Scientist: The target is a Bet v I/Major latex protein domain-containing protein from fabids: MAVLTFTDESTSIVQAERLFKSLILDAHNLIPKLLPQAIKKVELVQGNGGPGSIQEITIVEGDSIKHLKHRIDALDKENLAYSYTVIEGDSVLEKVDSVSHEIKFEATAEGGSKTKNISKYQPKEGIEIKEEDFKAAREEASAILKVVEAYLVANPEAYA

The starting design is a 76-residue minibinder: SEEEKEFKRFFDIVVRLLGYPSDEPAEVHAVAFYDMMREKAEKLGVSKDLMVKLFRENRDKLKPKFAKALEKLIEQ

Predicted structure:
Amino acid sequence: MAVLTFTDESTSIVQAERLFKSLILDAHNLIPKLLPQAIKKVELVQGNGGPGSIQEITIVEGDSIKHLKHRIDALDKENLAYSYTVIEGDSVLEKVDSVSHEIKFEATAEGGSKTKNISKYQPKEGIEIKEEDFKAAREEASAILKVVEAYLVANPEAYA
Amino acid sequence: SEEEKEFKRFFDIVVRLLGYPSDEPAEVHAVAFYDMMREKAEKLGVSKDLMVKLFRENRDKLKPKFAKALEKLIEQ
Repeated sequence: MAVLTFTDESTSIVQAERLFKSLILDAHNLIPKLLPQAIKKVELVQGNGGPGSIQEITIVEGDSIKHLKHRIDALDKENLAYSYTVIEGDSVLEKVDSVSHEIKFEATAEGGSKTKNISKYQPKEGIEIKEEDFKAAREEASAILKVVEAYLVANPEAYA
Repeated sequence: SEEEKEFKRFFDIVVRLLGYPSDEPAEVHAVAFYDMMREKAEKLGVSKDLMVKLFRENRDKLKPKFAKALEKLIEQ
């Protein structure tokens, strides 16, 4: 067994529920709106958004259009937790049999939030993977969070 | 230095992602960009002057509203 696991944590002055509503529940509307030159579309192609549902993400890479598919594994509105598995994506799944992510948002005593993201990569048989292989993807994910945070700060009524 | 090269790579990644035309809030993108660059510079131990230099070298390539909003944040 050689699963590579990353844990990423961040804090924000924005409330946990607002981040969950925007980044998780309303991502299909918000993310293409905020990042249209990178993310063209987020669409449920199977299911109603609960566990077992499949999202397709249409992304732009240079002059190319690429597609990813995520299977939603858990959606917990009470605990502000969400998990999914990447089930299609040529570049993402080149070296791994699976990639999964678990995301949880928690309120802090200061009135903001803490976000914890656990990512698990299971390498294909005989394939070596390194942290550097996923660095750009983690940086891009961090950038999306920052843009949404800035949006929510600038629009205090959004997802209130 | 190697830290400065890493900062330049990070700058290029984020500017590509956030170089969005101005119909939506360029200030939102500029704030996000600035916060990320400041945090990365601190982590790498790179001078804030490098961010300013890279901004000025790339200013004419940036979308006008984004560049104006970012310049305002840099000059605070």

Where do they meet?

Colleague: Mainly along the target helix spanning Lys135 to Ala154, and beside it around target Leu34 and Gln37. The binder's first two helices cover a nonpolar patch including target Ala143, Val147 and Ala150, and form salt bridges with target Lys135 and Glu139. All structures here are predicted, and the binding outcomes are computed from them, not measured.

Scientist: What about tryptophan in place of Val28, which rests against target Ala150 and Tyr151 from the binder's second helix?

Colleague: That candidate is predicted to bind worse. Tryptophan keeps both contacts and adds target Leu34 and Ala154, but its bulk may fit less comfortably. The start remains the reference, our best design so far.

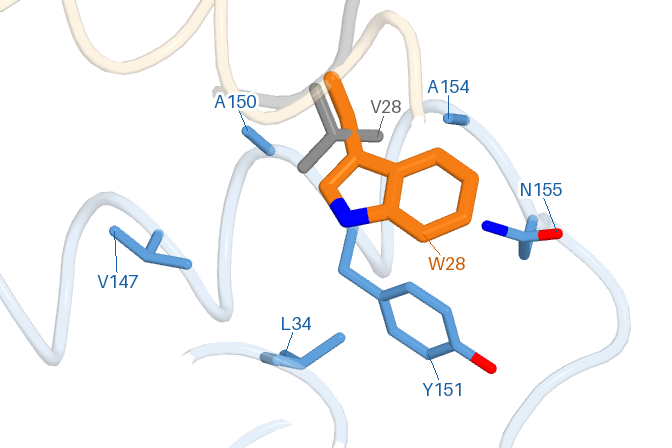
Tryptophan in place of Val28 near target Leu34, Ala150 and Tyr151, with the old side chain gray, the new orange and target residues blue. Throughout, dashed lines are the polar contacts of just the one model drawn; the text follows the consensus of the predictions, so the two can differ.

Scientist: And glutamine in place of Leu17 with tryptophan in place of Tyr20? Binder Leu17 makes a backbone hydrogen bond to target Gln37, which the loop tyrosine only grazes.

Colleague: The modelled interaction gets much weaker. Tryptophan reaches target Ala143 and Val147, glutamine has no stable contact, and binder Leu18 trades target Val147 for Glu140. Either edit could be disrupting the nonpolar packing.

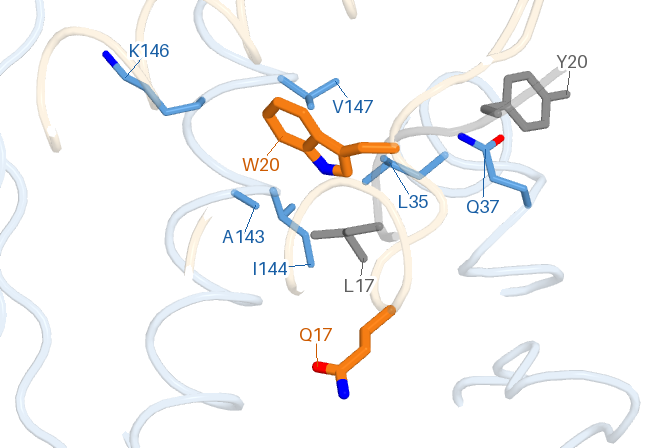
Glutamine in place of Leu17 and tryptophan in place of Tyr20 near target Gln37, Ala143 and Val147, with the old binder overlaid on the new pose.

Scientist: Aspartate in place of Glu6, with tryptophan in place of Met36? The glutamate pairs with target Lys135, and the methionine lies against target Ala143 and Lys146.

Colleague: The predicted effect is strongly negative. No reliable bound arrangement emerges, so crowding by tryptophan or a shortened reach for aspartate are only guesses.

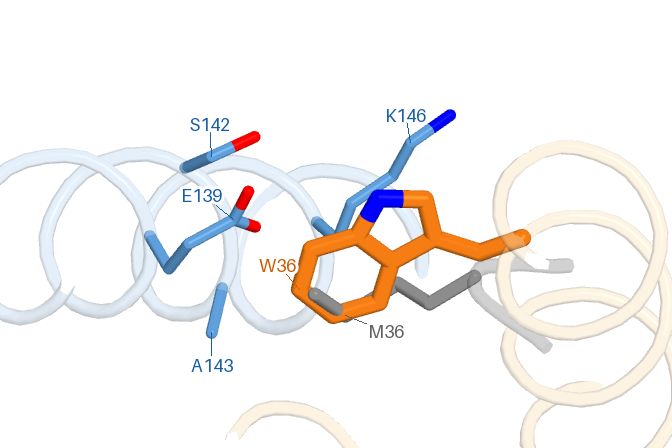
Tryptophan in place of Met36 near target Ala143 and Lys146.

Scientist: Leucine in place of Phe10, with glutamate in place of Asp35? The first-helix phenylalanine leans on target Glu139, while the aspartate brushes target Lys146.

Colleague: This candidate is predicted to bind better and becomes the reference, with both edits carried forward. Both positions keep the same contacts, which leaves the gain unexplained.

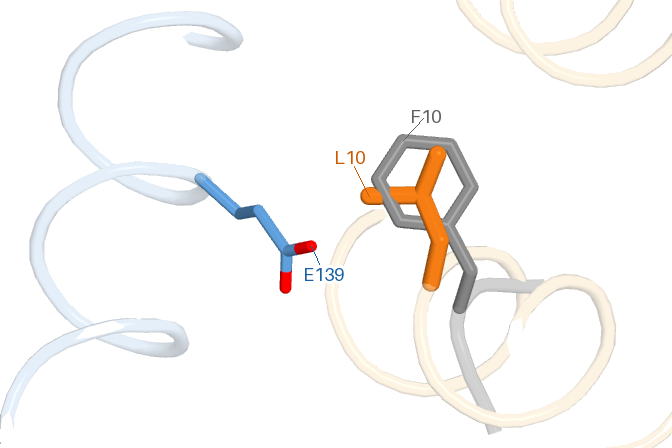
Leucine in place of Phe10 beside target Glu139.

Scientist: How about methionine in place of Ser22 and isoleucine in place of His29? The loop serine skims target Pro36. The histidine hydrogen-bonds to the backbone of target Leu34 and sits against it and Val147.

Colleague: Predicted binding is far worse. The binder shifts, methionine meets target Ala143, and isoleucine hardly reaches target Ala143 and Val147. The second helix loses contacts with target Ser142, Lys146 and Tyr151, perhaps because histidine helps position it.

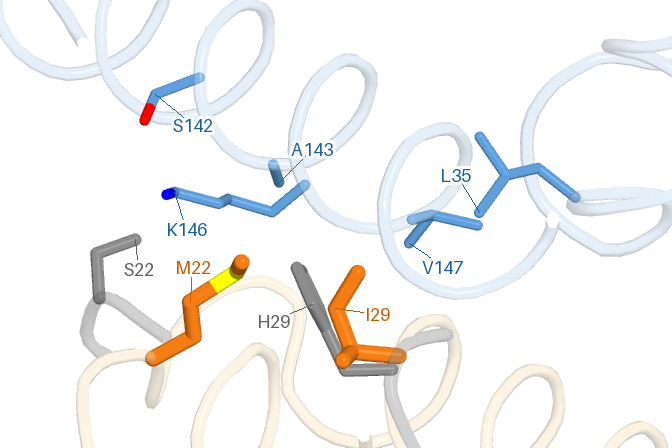
Methionine in place of Ser22 and isoleucine in place of His29 near target Ala143 and Val147, with the old binder overlaid on the new pose.

Scientist: Leucine in place of Pro21, a binder loop residue without a lasting target contact?

Colleague: The modelled interaction weakens greatly. Leucine meets target Gln37 and makes a backbone hydrogen bond to it, but binder Leu17 loses target Glu140. Proline's rigidity may hold the loop in a useful shape.

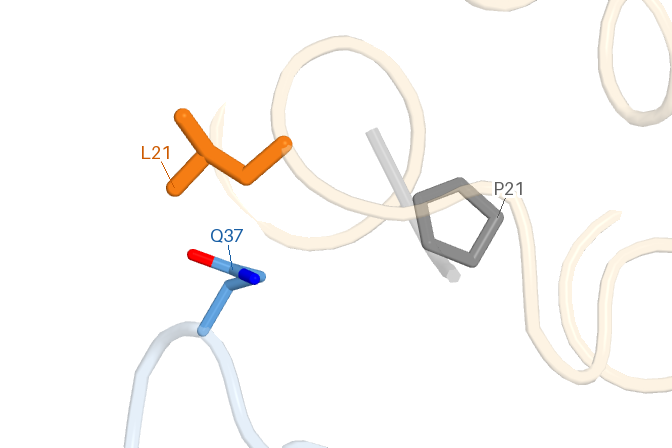
Leucine in place of Pro21 beside target Gln37, with the old binder overlaid on the new pose.

Scientist: And asparagine in place of that same Pro21, with tyrosine in place of Ala32, which nestles against target Lys146 and Val147?

Colleague: It is predicted to bind far worse, and its placement is too uncertain to read contacts. Tyrosine may not fit where alanine does, though losing proline could also be responsible.

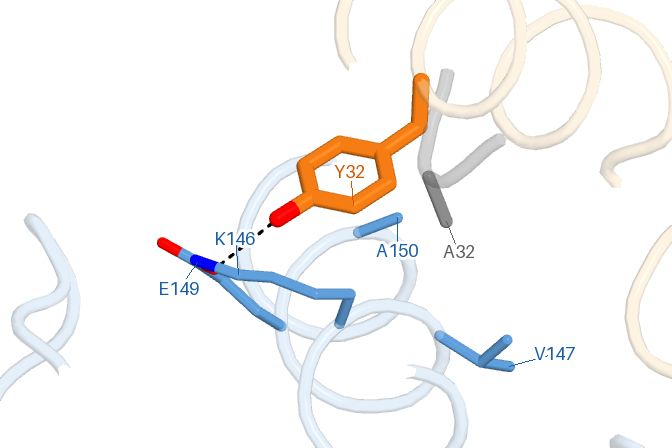
Tyrosine in place of Ala32 near target Lys146, Val147 and Ala150.

Scientist: In the binder's first helix, methionine in place of Arg9 and histidine in place of Arg16? The former arginine pairs with target Glu139 and touches the like-charged Lys135; the latter grazes target Gln37 and Glu140.

Colleague: The predicted effect is negative. Methionine still touches target Lys135, and histidine just reaches target Val60. Losing the salt bridge may outweigh any relief from repulsion.

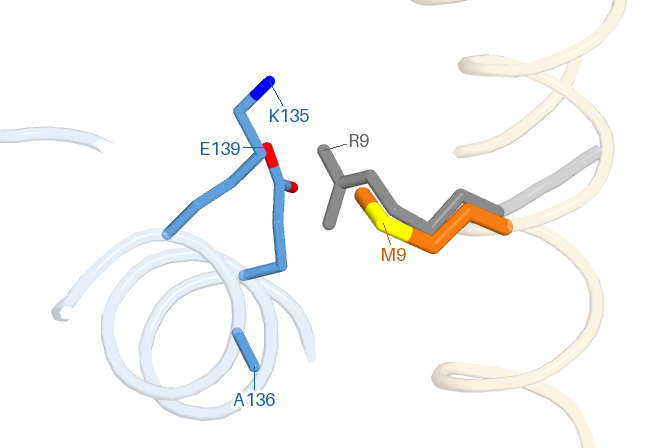
Methionine in place of Arg9 near target Lys135 and Glu139.

Scientist: What of leucine in place of His29 alone, where histidine contacts target Leu34 and Val147?

Colleague: The modelled interaction gets weaker. Leucine keeps target Val147, but its side chain cannot hydrogen-bond. Binder Ala32 and Met36 also lose target Lys146 and Ser142, respectively, suggesting that histidine helps seat the helix.

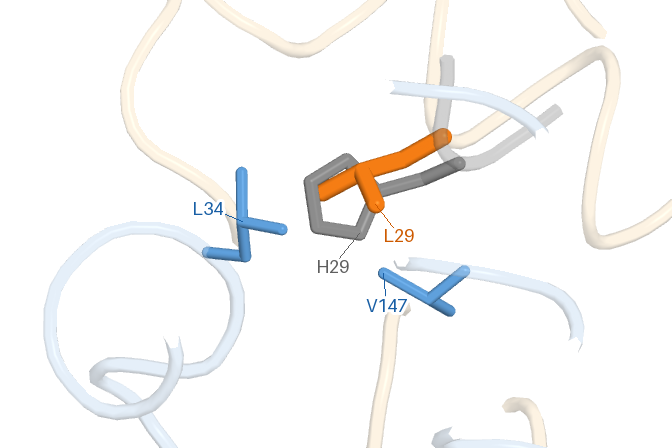
Leucine in place of His29 near target Leu34 and Val147.

Scientist: Arginine in place of Leu10, which rests on target Glu139, plus alanine in place of the noncontacting Pro21?

Colleague: That is predicted to bind worse, even though arginine forms a salt bridge with target Glu139. Alanine brushes target Gln37. A looser loop might cancel the benefit, but the edits cannot be separated.

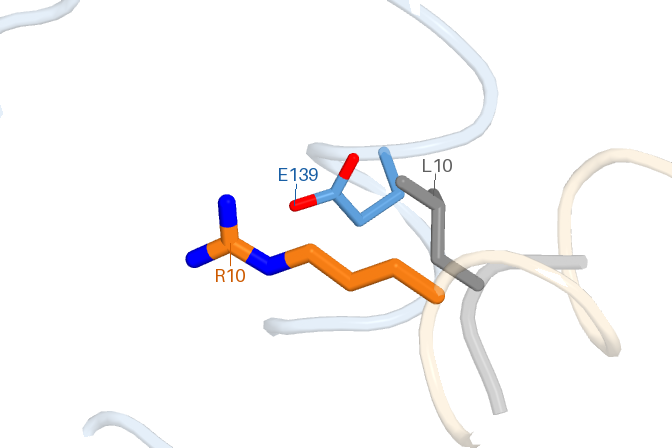
Arginine in place of Leu10 beside target Glu139.

Scientist: Tyrosine in place of Glu35, which lightly touches target Lys146?

Colleague: Predicted binding is about the same, so the reference stays. Tyrosine finds no steady partner, although contacts appear elsewhere with target Leu34, Leu35 and Gln37. This position seems peripheral.

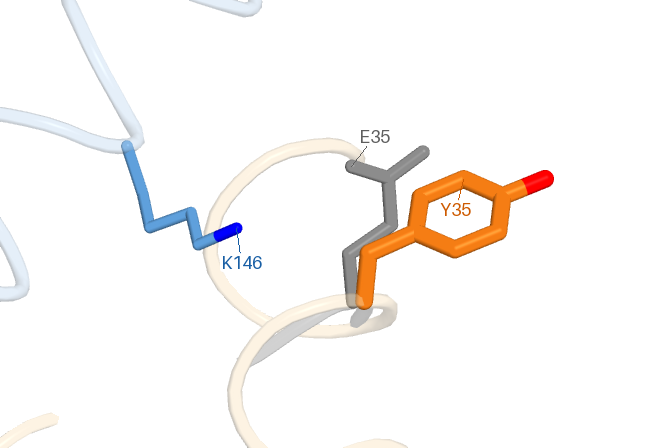
Tyrosine in place of Glu35 near target Lys146.

Scientist: Asparagine in place of Tyr20, which in the reference lies against target Gln37?

Colleague: The modelled interaction gets stronger, making this the reference. Asparagine only skims that glutamine, while binder Pro25, Val28 and His29 gain contacts with target Leu34, Val147 and Leu35, respectively. A smaller loop residue may let its neighbours settle closer.

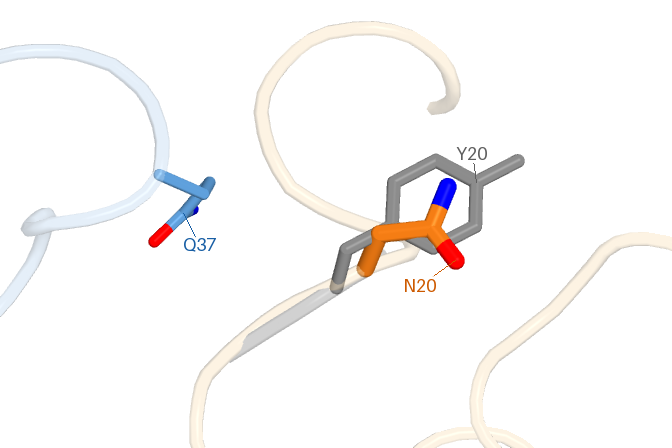
Asparagine in place of Tyr20 beside target Gln37.

Scientist: Glutamate in place of Leu10 and methionine in place of Leu17? The first leucine touches target Glu139, the second target Gln37 and Glu140.

Colleague: The predicted effect is negative. Methionine adds target Ala38, Ala143 and Ile144, but binder Pro25 loses target Leu34. The new glutamate sits against target Glu139, so charge repulsion plausibly contributes.

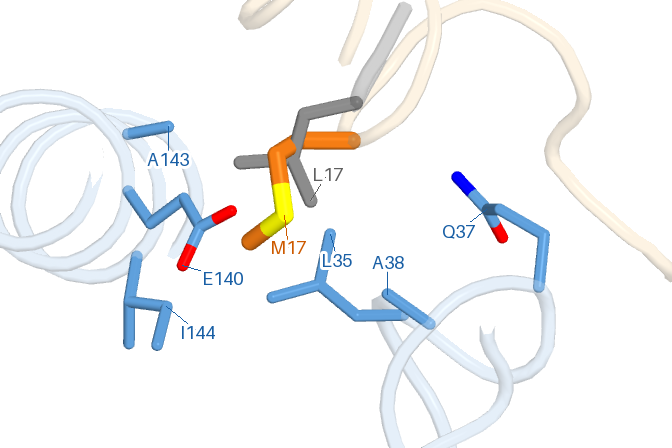
Methionine in place of Leu17 near target Gln37, Glu140 and Ile144.

Scientist: Tyrosine in place of Pro25, with leucine in place of Met51? The loop proline touches target Leu34; the third-helix methionine has no regular target partner.

Colleague: This candidate is predicted to bind better, and both edits enter the reference. Tyrosine spans target Lys33, Leu34 and Tyr151, while leucine stays out of steady contact. A ring bridging both parts of the site is the likelier explanation, though no candidate isolates it.

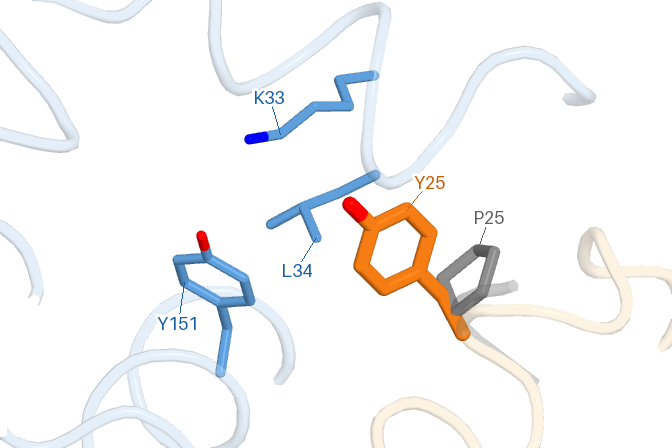
Tyrosine in place of Pro25 near target Lys33, Leu34 and Tyr151.

Scientist: Tryptophan in place of both His29 and Val31? The histidine now hydrogen-bonds to target Leu34 and Gln37 and touches Leu35 and Val147. The valine meets target Ala150.

Colleague: The modelled interaction becomes far weaker. Binder Trp29 keeps the backbone bond to target Leu34 but loses Gln37 and Leu35, and binder Trp31 stays on target Ala150. Binder Val28 loses target Val147, suggesting that the large rings disturb the close fit.

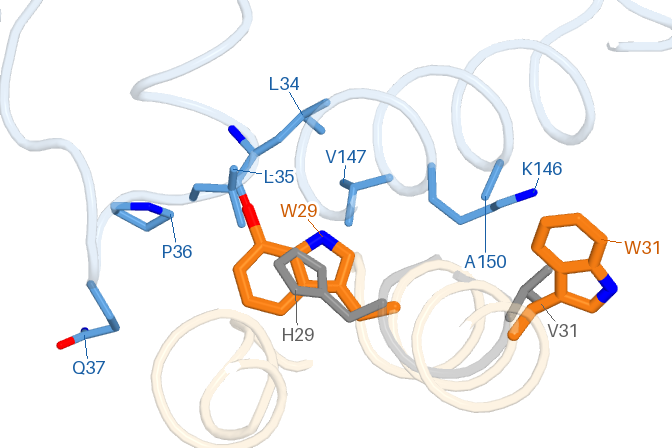
Tryptophan in place of His29 and Val31 near target Leu34, Gln37, Val147 and Ala150.

Scientist: Glutamate in place of Lys40, which forms a salt bridge with target Glu139?

Colleague: The predicted effect is roughly neutral, and the reference keeps lysine. Glutamate makes no lasting target contact, so that bridge appears dispensable.

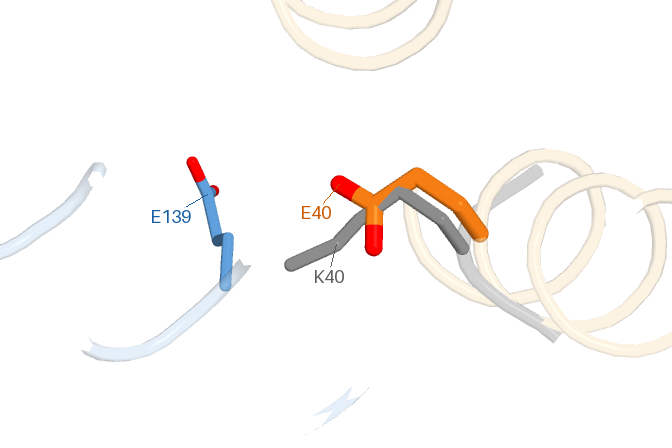
Glutamate in place of Lys40 near target Glu139.

Scientist: Which design comes out best overall?

Colleague: The one carrying Leu10, Asn20, Tyr25, Glu35 and Leu51. It is predicted to bind far better than the start, with a confidently modelled interface: SEEEKEFKRLFDIVVRLLGNPSDEYAEVHAVAFYEMMREKAEKLGVSKDLLVKLFRENRDKLKPKFAKALEKLIEQ

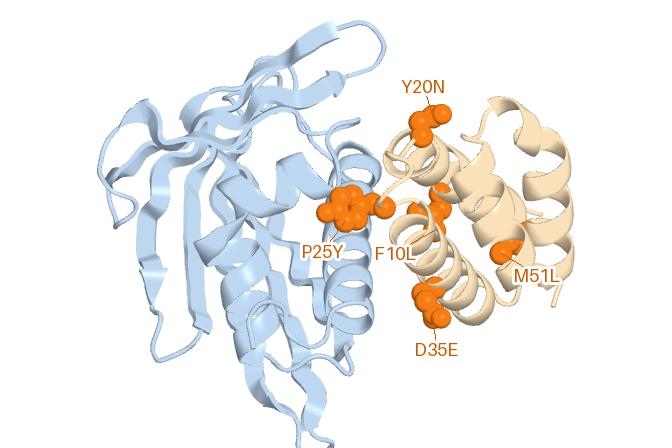
The final complex, with the target pale blue, the binder pale orange and side chains that differ from the start as orange spheres.

Scientist: So what does this target want from a binder?

Colleague: The predictions favor compact nonpolar side chains at binder Val28 and Ala32 over target Val147, with flexible binder Met36 against target Ala143. Binder His29 combines packing with hydrogen bonds, and an aromatic ring at binder position 25 appears to link target Leu34 and Tyr151.

Along the first helix, they favor binder Leu10, Ile13 and Leu17 against target Ala136, Glu139 and Glu140, flanked by salt bridges from binder Glu6 to target Lys135 and binder Arg16 to target Glu140. In the binder's loop, they favor small, polar Asn20 and rigid Pro21.

They disfavor replacing binder His29 or Pro21, putting tryptophan at position 28 and, judging only from paired edits, adding large rings at 32 or 36 or negative charge at 10. Extra contacts alone do not reliably improve predicted binding.